User: The target is an acyl carrier protein from Bacteroidota: MSQTDIYYRIRRILSFNFNVEDHGNLYTASLNNQLGLSPMELNLLLYHIEQSFNIKLKDGLETEVSSLNQLVSYVSHEVNRKNLN

The starting minibinder is: PNLEGMSPDEREQYLIKQEKLVDLNRALALAQQQLKAEIESKKPDQARIEELKSAIAEIQQMIKEVEAL

This is the structural model for those sequences.
């Protein structure tokens, strides 16, 4: 699964579940300051990502990623790691 | 590209591809503008500069992935 596919699926989750408008460039957006996600909403986003991609994200990831592209890169790494098994 | 030689499904996939390319090229332009603004700022944040350079490379890779479809 390509990083592009992962990015656009995460954009759909943000639009559908978090009322983030899917317009303009979100790739470099800050998850809190620009996308407006509270800490609770970020944790819920990670849960939706785990369910959508059938992966497990490490505890504390919400404190390690600050932008959408950082999150996409982490998810891409986990999805591709799992698929190699 | 020859749209007349495409089935309806092929035409739809071509249009979806073009929409992603437009979106990603806009993302690239914005990231490049953000990088320029950071470099030219009163107190450039070098960590921010490197993050923007990395994001630009990632967007360029995504454009290549979409073009290969």
């Amino acid at each position: 699964m390509s990083q592009t596919d992962i990015y656009y699926r995460i954009r759909r989750i943000l639009s559908f579940n978090f009322n983030v408008e899917d317009h303009g460039n979100l790739y470099t957006a800050s998850l809190n300051n620009q996308l407006g996600l509270s800490p609770m909403e970020l944790n819920l986003l990670l849960y939706h990502i785990e369910q959508s991609f059938n992966i497990k994200l490490k505890d504390g990831l919400e404190t390690e990623v600050s932008s959408l592209n950082q999150l996409v890169s982490y998810v891409s790494h986990e999805v591709n790691r799992k698929n190699l098994n | 590209p020859n749209l007349e030689g495409m089935s309806p499904d092929e035409r739809e996939q071509y249009l979806i591809k073009q929409e992603k390319l437009v979106d990603l090229n806009r993302a690239l332009a914005l990231a490049q503008q953000q990088l320029k603004a950071e470099i030219e700022s009163k107190k450039p944040d070098q960590a921010r500069i490197e993050e923007l350079k990395s994001a630009i490379a990632e967007i360029q890779q995504m454009i290549k992935e979409v073009e290969a479809l």

Reply: Every structure and effect described here comes from computational prediction of the interface, not from measurement.

User: The first step is Asp23Val in the binder. Does it make association with the target less stable?

Reply: Yes, predicted association becomes far less stable. Asp23, in the binder's first helix, forms a hydrogen bond to target Tyr8 and a salt bridge with target Arg11. Valine still touches Tyr8 but can make neither polar interaction, and a new salt bridge from binder Lys20 to target Asp5 apparently cannot compensate.

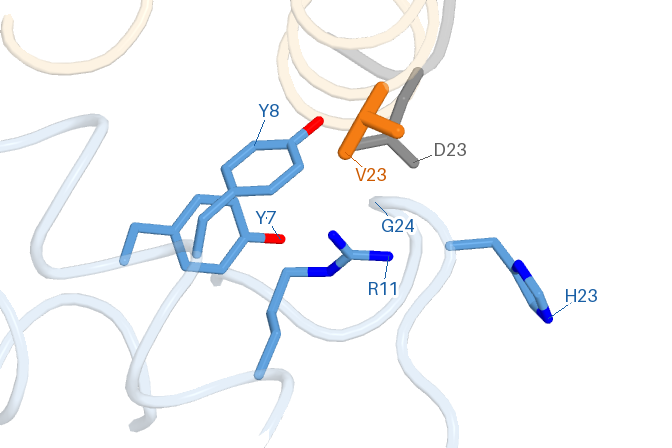
Asp23Val is shown with the old side chain in gray, the new one in orange, and target residues including Tyr8 and Arg11 in blue. The close-ups each come from a single predicted structure, whose polar contacts are dashed; a bond that most other predictions lack is treated as absent in the text.

User: Is there any binding penalty from Lys20Leu?

Reply: Yes, a large predicted penalty. Lys20, also in the first helix, rests against target Tyr8. With leucine the binder has no reliable placement, so contacts cannot explain the loss.

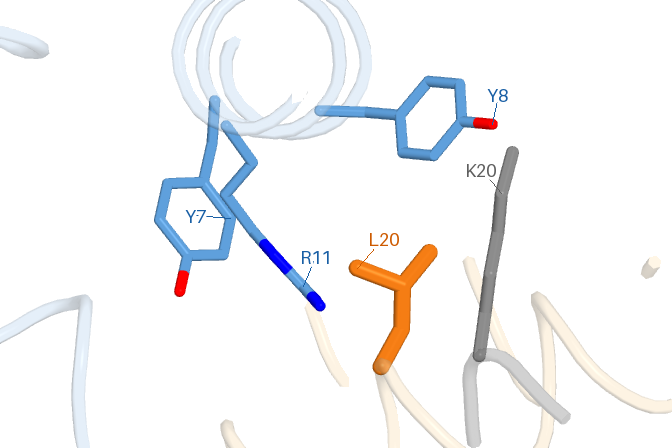
Lys20Leu is shown with target Tyr7, Tyr8 and Arg11.

User: Is the Lys20Val variant worse at binding than the parent sequence?

Reply: Yes, it is predicted to be far worse, again without a trustworthy bound arrangement. Leucine and valine are both branched and nonpolar, which suggests that lysine's length or positive charge matters at this position.

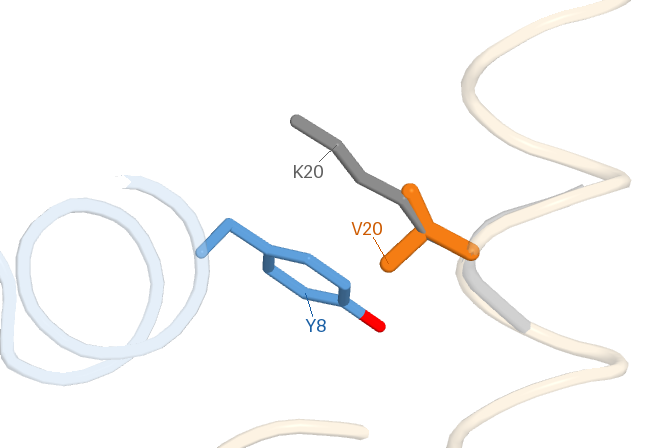
Lys20Val is laid onto the parent's pose beside target Tyr8.

User: Is the Ala27His variant likely to gain or lose affinity?

Reply: It is expected to lose affinity. Ala27, in the first helix, only grazes target Asn25. Histidine lies against target Tyr7, Gly24 and Tyr27, with hydrogen bonds to Tyr7 and the Gly24 backbone. However, binder Asp23 loses its packing against target Tyr8 and sits near the like charge of target Asp22, which may outweigh those gains.

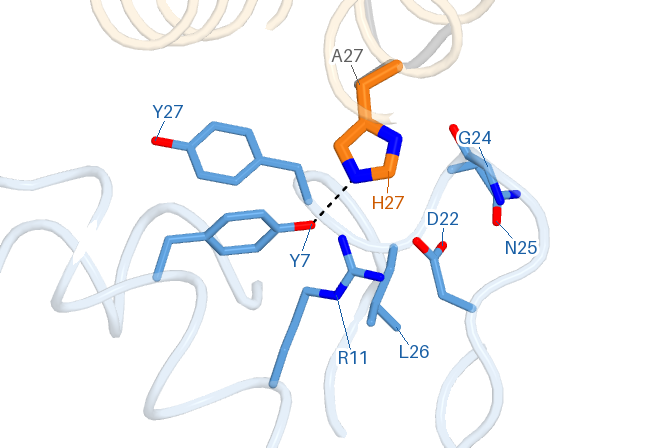
Ala27His is shown with target Tyr7, Asp22, Gly24, Asn25 and Tyr27.

User: For binding, is Met62Tyr an upgrade or a downgrade?

Reply: A predicted downgrade. Met62, in the binder's second helix, nestles against target Thr4, Tyr7 and Tyr27. Tyrosine keeps those contacts and adds hydrogen bonds to target Gln3 and Tyr27, so the contacts do not explain the result. Flexible methionine may simply fit better.

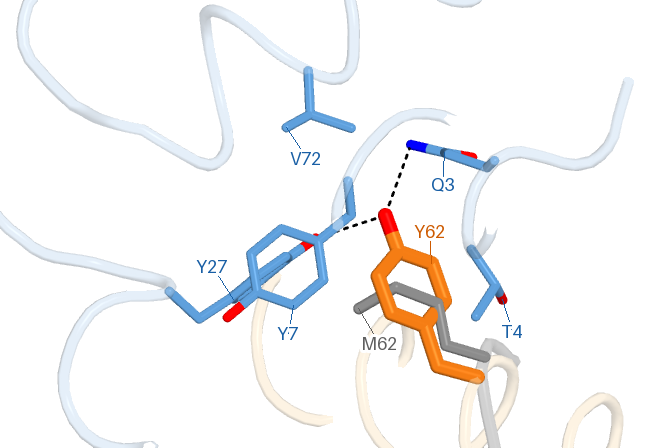
Met62Tyr is shown with target Gln3, Thr4, Tyr7 and Tyr27.

User: Does Glu58Phe strengthen or weaken the complex?

Reply: It weakens the modelled complex. Glu58, in the second helix, hydrogen-bonds to target Tyr27 and Ser73. Phenylalanine loses those bonds and touches target Gln3, Tyr27, Asn69 and Val72. A large nonpolar ring may be ill suited to these mostly polar neighbors.

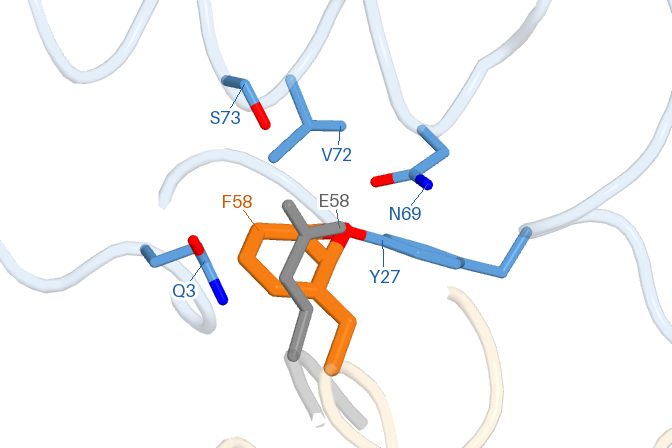
Glu58Phe is shown with target Gln3, Tyr27, Asn69, Val72 and Ser73.

User: Does Ala55Gln make the association less stable?

Reply: Yes, computed stability falls. Ala55, in the second helix, sits against target Tyr27, whereas glutamine contacts target Thr28 instead. A small side chain probably fits the tyrosine ring more snugly.

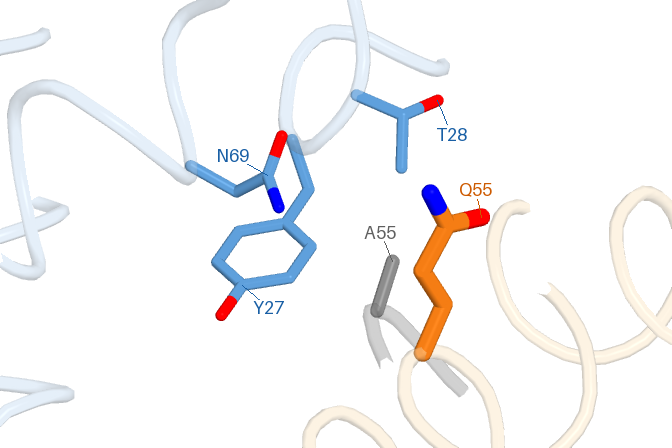
Ala55Gln is shown with target Tyr27, Thr28 and Asn69.

User: Does Ile59Trp carry a binding penalty?

Reply: Yes, a heavy one is predicted. Ile59, one helical turn along, also presses against target Tyr27. The tryptophan variant cannot be placed with confidence, so crowding by its large ring is only a guess.

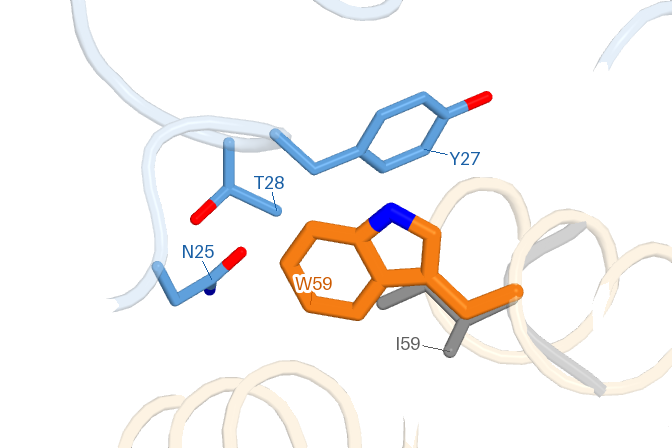
Ile59Trp is laid onto the parent's pose beside target Asn25, Tyr27 and Thr28.

User: Does the Ile59Phe variant bind worse than the parent sequence?

Reply: Yes, predicted binding is worse. Phenylalanine preserves the contact with target Tyr27, but binder Asp23 no longer lies against target Tyr8. Both aromatic replacements suggest that room here is limited.

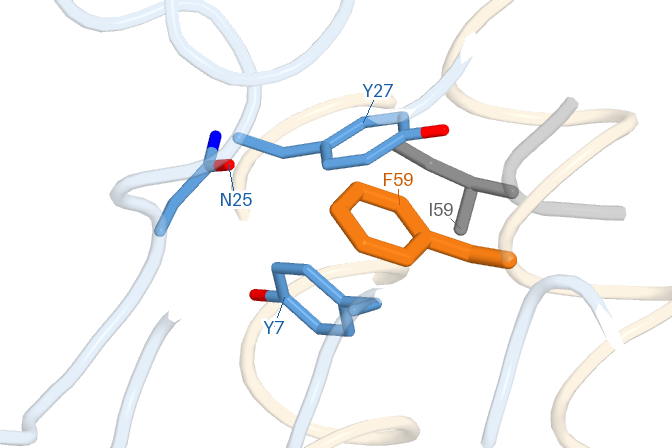
Ile59Phe is shown with target Tyr7, Asn25 and Tyr27.

User: Assess whether Asp23Phe is likely to gain or lose affinity.

Reply: A large loss is expected. Phenylalanine cannot reproduce aspartate's bonds to target Tyr8 and Arg11, and no dependable pose emerges. As with valine, the missing carboxylate is the likely cause.

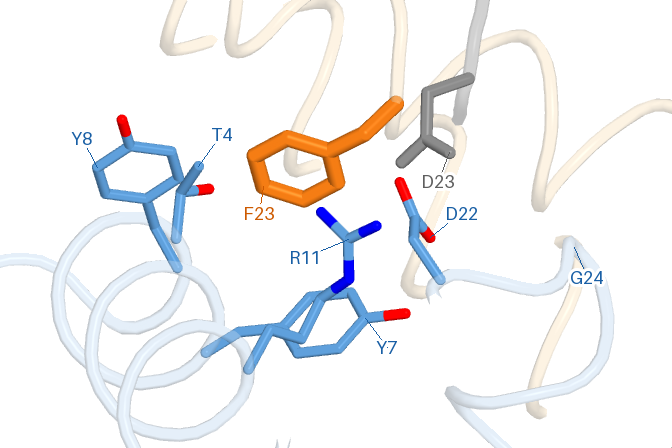
Asp23Phe is shown with target Tyr7, Tyr8 and Arg11.

User: Is Lys20Arg an upgrade or a downgrade for binding?

Reply: A predicted upgrade. Arginine keeps the contact with target Tyr8 and adds a salt bridge to target Asp5, plausibly because its broad charged group reaches farther. This variant becomes the parent sequence.

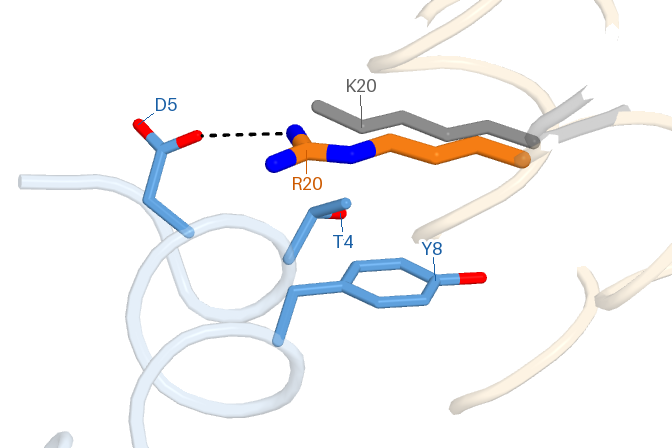
Lys20Arg is shown with target Thr4, Asp5 and Tyr8.

User: Does Arg26Asn strengthen or weaken the complex?

Reply: Neither, by prediction. At this first-helix position both side chains merely brush target Asn25, so there seems little to gain or lose. The parent sequence keeps Arg26.

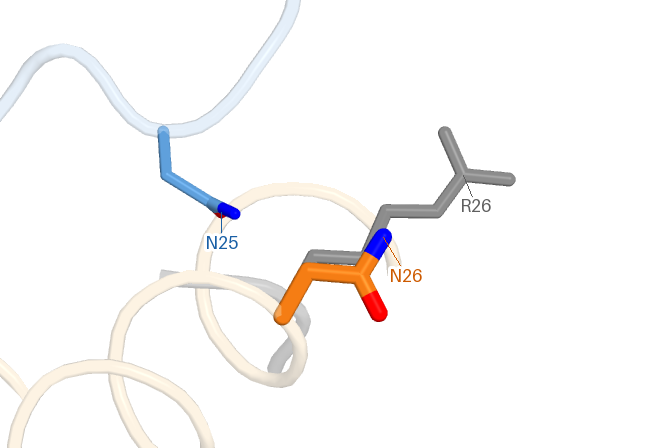
Arg26Asn is shown with target Asn25.

User: The next step is Ala27Glu. Does association become less stable?

Reply: No, it is predicted to become more stable. Where alanine hardly reaches target Asn25, glutamate forms a salt bridge with target Arg11 and hydrogen-bonds to target Tyr7 and the backbone of target loop residues Asn25, Leu26 and Tyr27. Given the histidine result, the benefit probably comes from a negative charge among hydrogen-bond donors, more than from filling space. Glu27 joins Arg20 in the parent sequence.

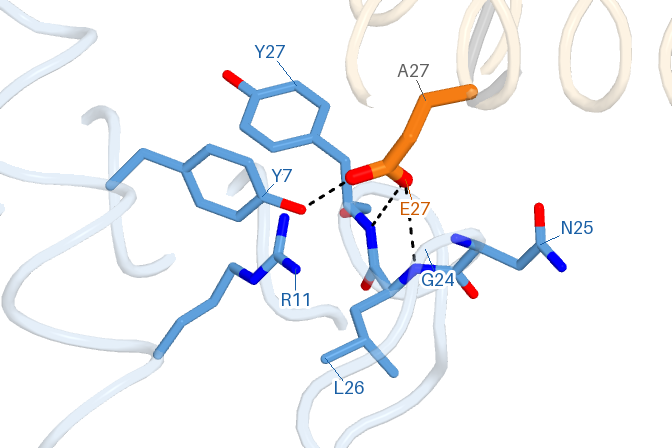
Ala27Glu is shown with target Tyr7, Arg11, Asn25, Leu26 and Tyr27.

User: Any binding penalty from Glu51Asn?

Reply: None; the prediction is a bonus. Glu51, in the second helix, hydrogen-bonds to target Gln70. Asparagine keeps that bond, settles against Gln70, and also bonds to target Ser67 and Asn69, perhaps because its amide can both donate and accept. The backbone of binder Met62 gains a hydrogen bond to target Thr4 as well. Asn51 is carried forward.

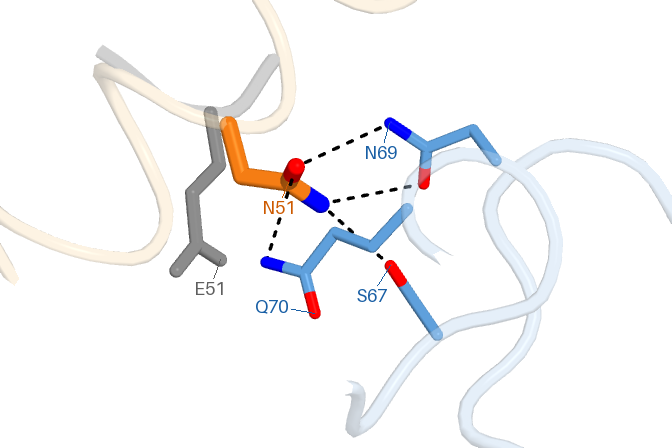
Glu51Asn is shown with target Ser67, Asn69 and Gln70.

User: Is the Glu58Gly variant worse at binding than this parent sequence?

Reply: No, they are predicted to be comparable. Glycine gives up the hydrogen bonds to target Tyr27 and Ser73. Elsewhere, binder Asn51 loses its packing against target Gln70, while binder Leu24 meets target Tyr7. Glutamate's bonds look dispensable here, hinting that phenylalanine's earlier penalty comes from the ring itself. Glu58 stays.

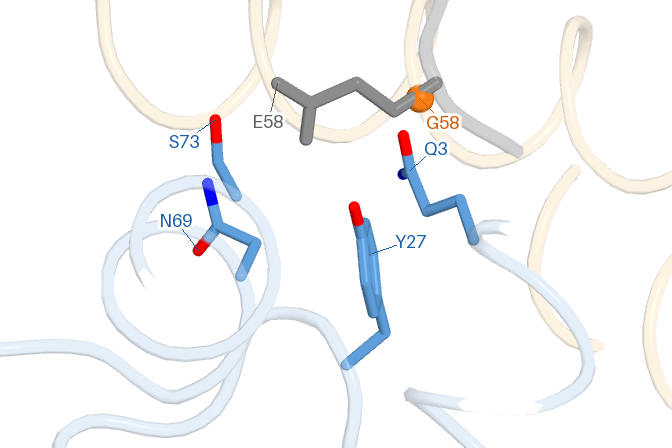
Glu58Gly is shown with target Gln3, Tyr27 and Ser73.

User: Is Ile59Leu likely to gain or lose affinity?

Reply: Likely neither; predicted affinity holds. Leucine matches isoleucine in size and likewise leans on target Tyr27, which fits a preference for medium aliphatic side chains. Ile59 is retained.

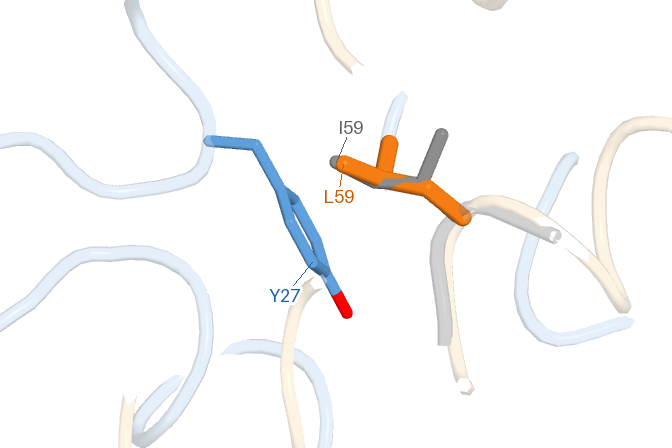
Ile59Leu is shown with target Tyr27.

User: For binding, is Arg20Glu an upgrade or a downgrade?

Reply: A computed downgrade. Glutamate still touches target Tyr8 but loses the salt bridge to target Asp5, and its negative charge is probably unwelcome near that aspartate. Arg20 stays.

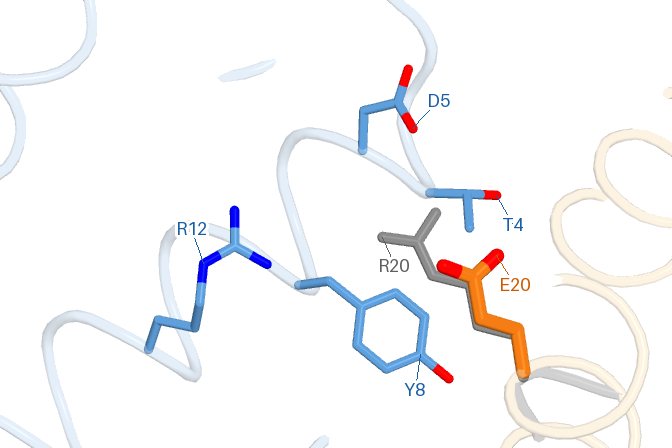
Arg20Glu is shown with target Asp5, Tyr8 and Arg12.

User: Does Leu30Thr strengthen or weaken the complex?

Reply: It does neither in the prediction. Leu30, in the first helix, rests on target Asn25, which the smaller threonine scarcely reaches. The backbone bond from binder Met62 to target Thr4 also disappears, so neither contact seems essential. Leu30 stays.

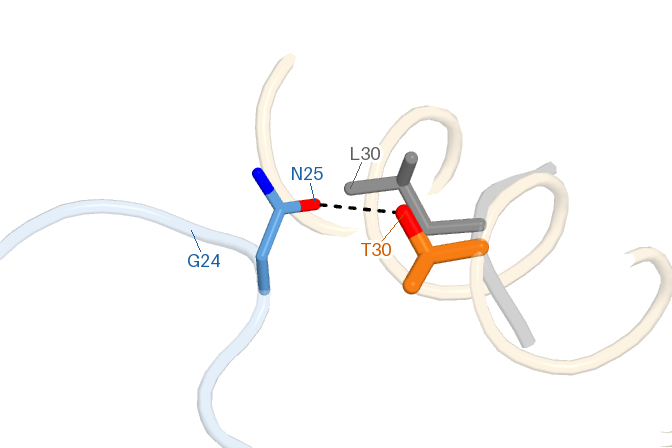
Leu30Thr is shown with target Gly24 and Asn25.

User: Does Arg20Lys make the association less stable?

Reply: No, predicted stability is about the same. Lysine keeps the contact with target Tyr8 and loses the bridge to target Asp5. Arginine's earlier advantage is not evident here, possibly because binder Glu27 and Asn51 now supply other anchors. The parent sequence is unchanged.

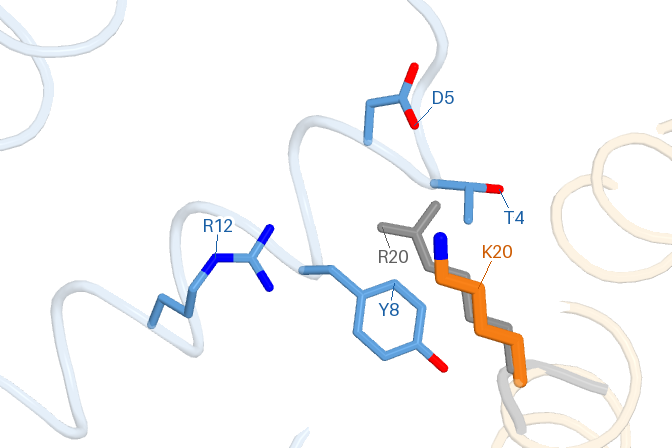
Arg20Lys is shown with target Asp5, Tyr8 and Arg12.

User: Which design is best overall?

Reply: The best is Lys20Arg/Ala27Glu/Glu51Asn, which ranks far above the start and has a confidently predicted interface: PNLEGMSPDEREQYLIKQERLVDLNRELALAQQQLKAEIESKKPDQARIENLKSAIAEIQQMIKEVEAL

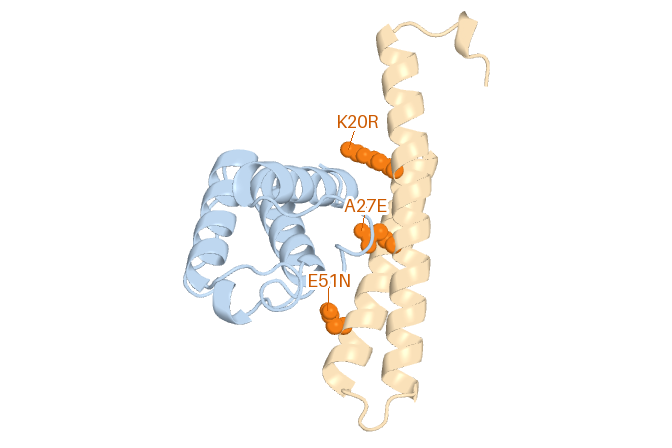
The whole complex shows the target in pale blue, the binder in pale orange, and the Lys20Arg/Ala27Glu/Glu51Asn side chains as orange spheres.

User: What does this target want from a binder?

Reply: On the binder's first helix, the predictions favor carboxylates at 23 and 27, which share target Arg11 and hydrogen-bond to target Tyr8 and Tyr7 respectively, plus a long, positive side chain at 20. On the second helix, they favor a short amide at 51, with small Ala55, isoleucine or leucine at 59, and flexible Met62 around target Tyr27. Binder positions 26, 30 and 58 tolerate the smaller residues tried.

The predictions disfavor nonpolar replacements at 20 or 23, negative charge at 20, glutamine at 55, and aromatic rings at 27, 58, 59 or 62, even where those rings add contacts.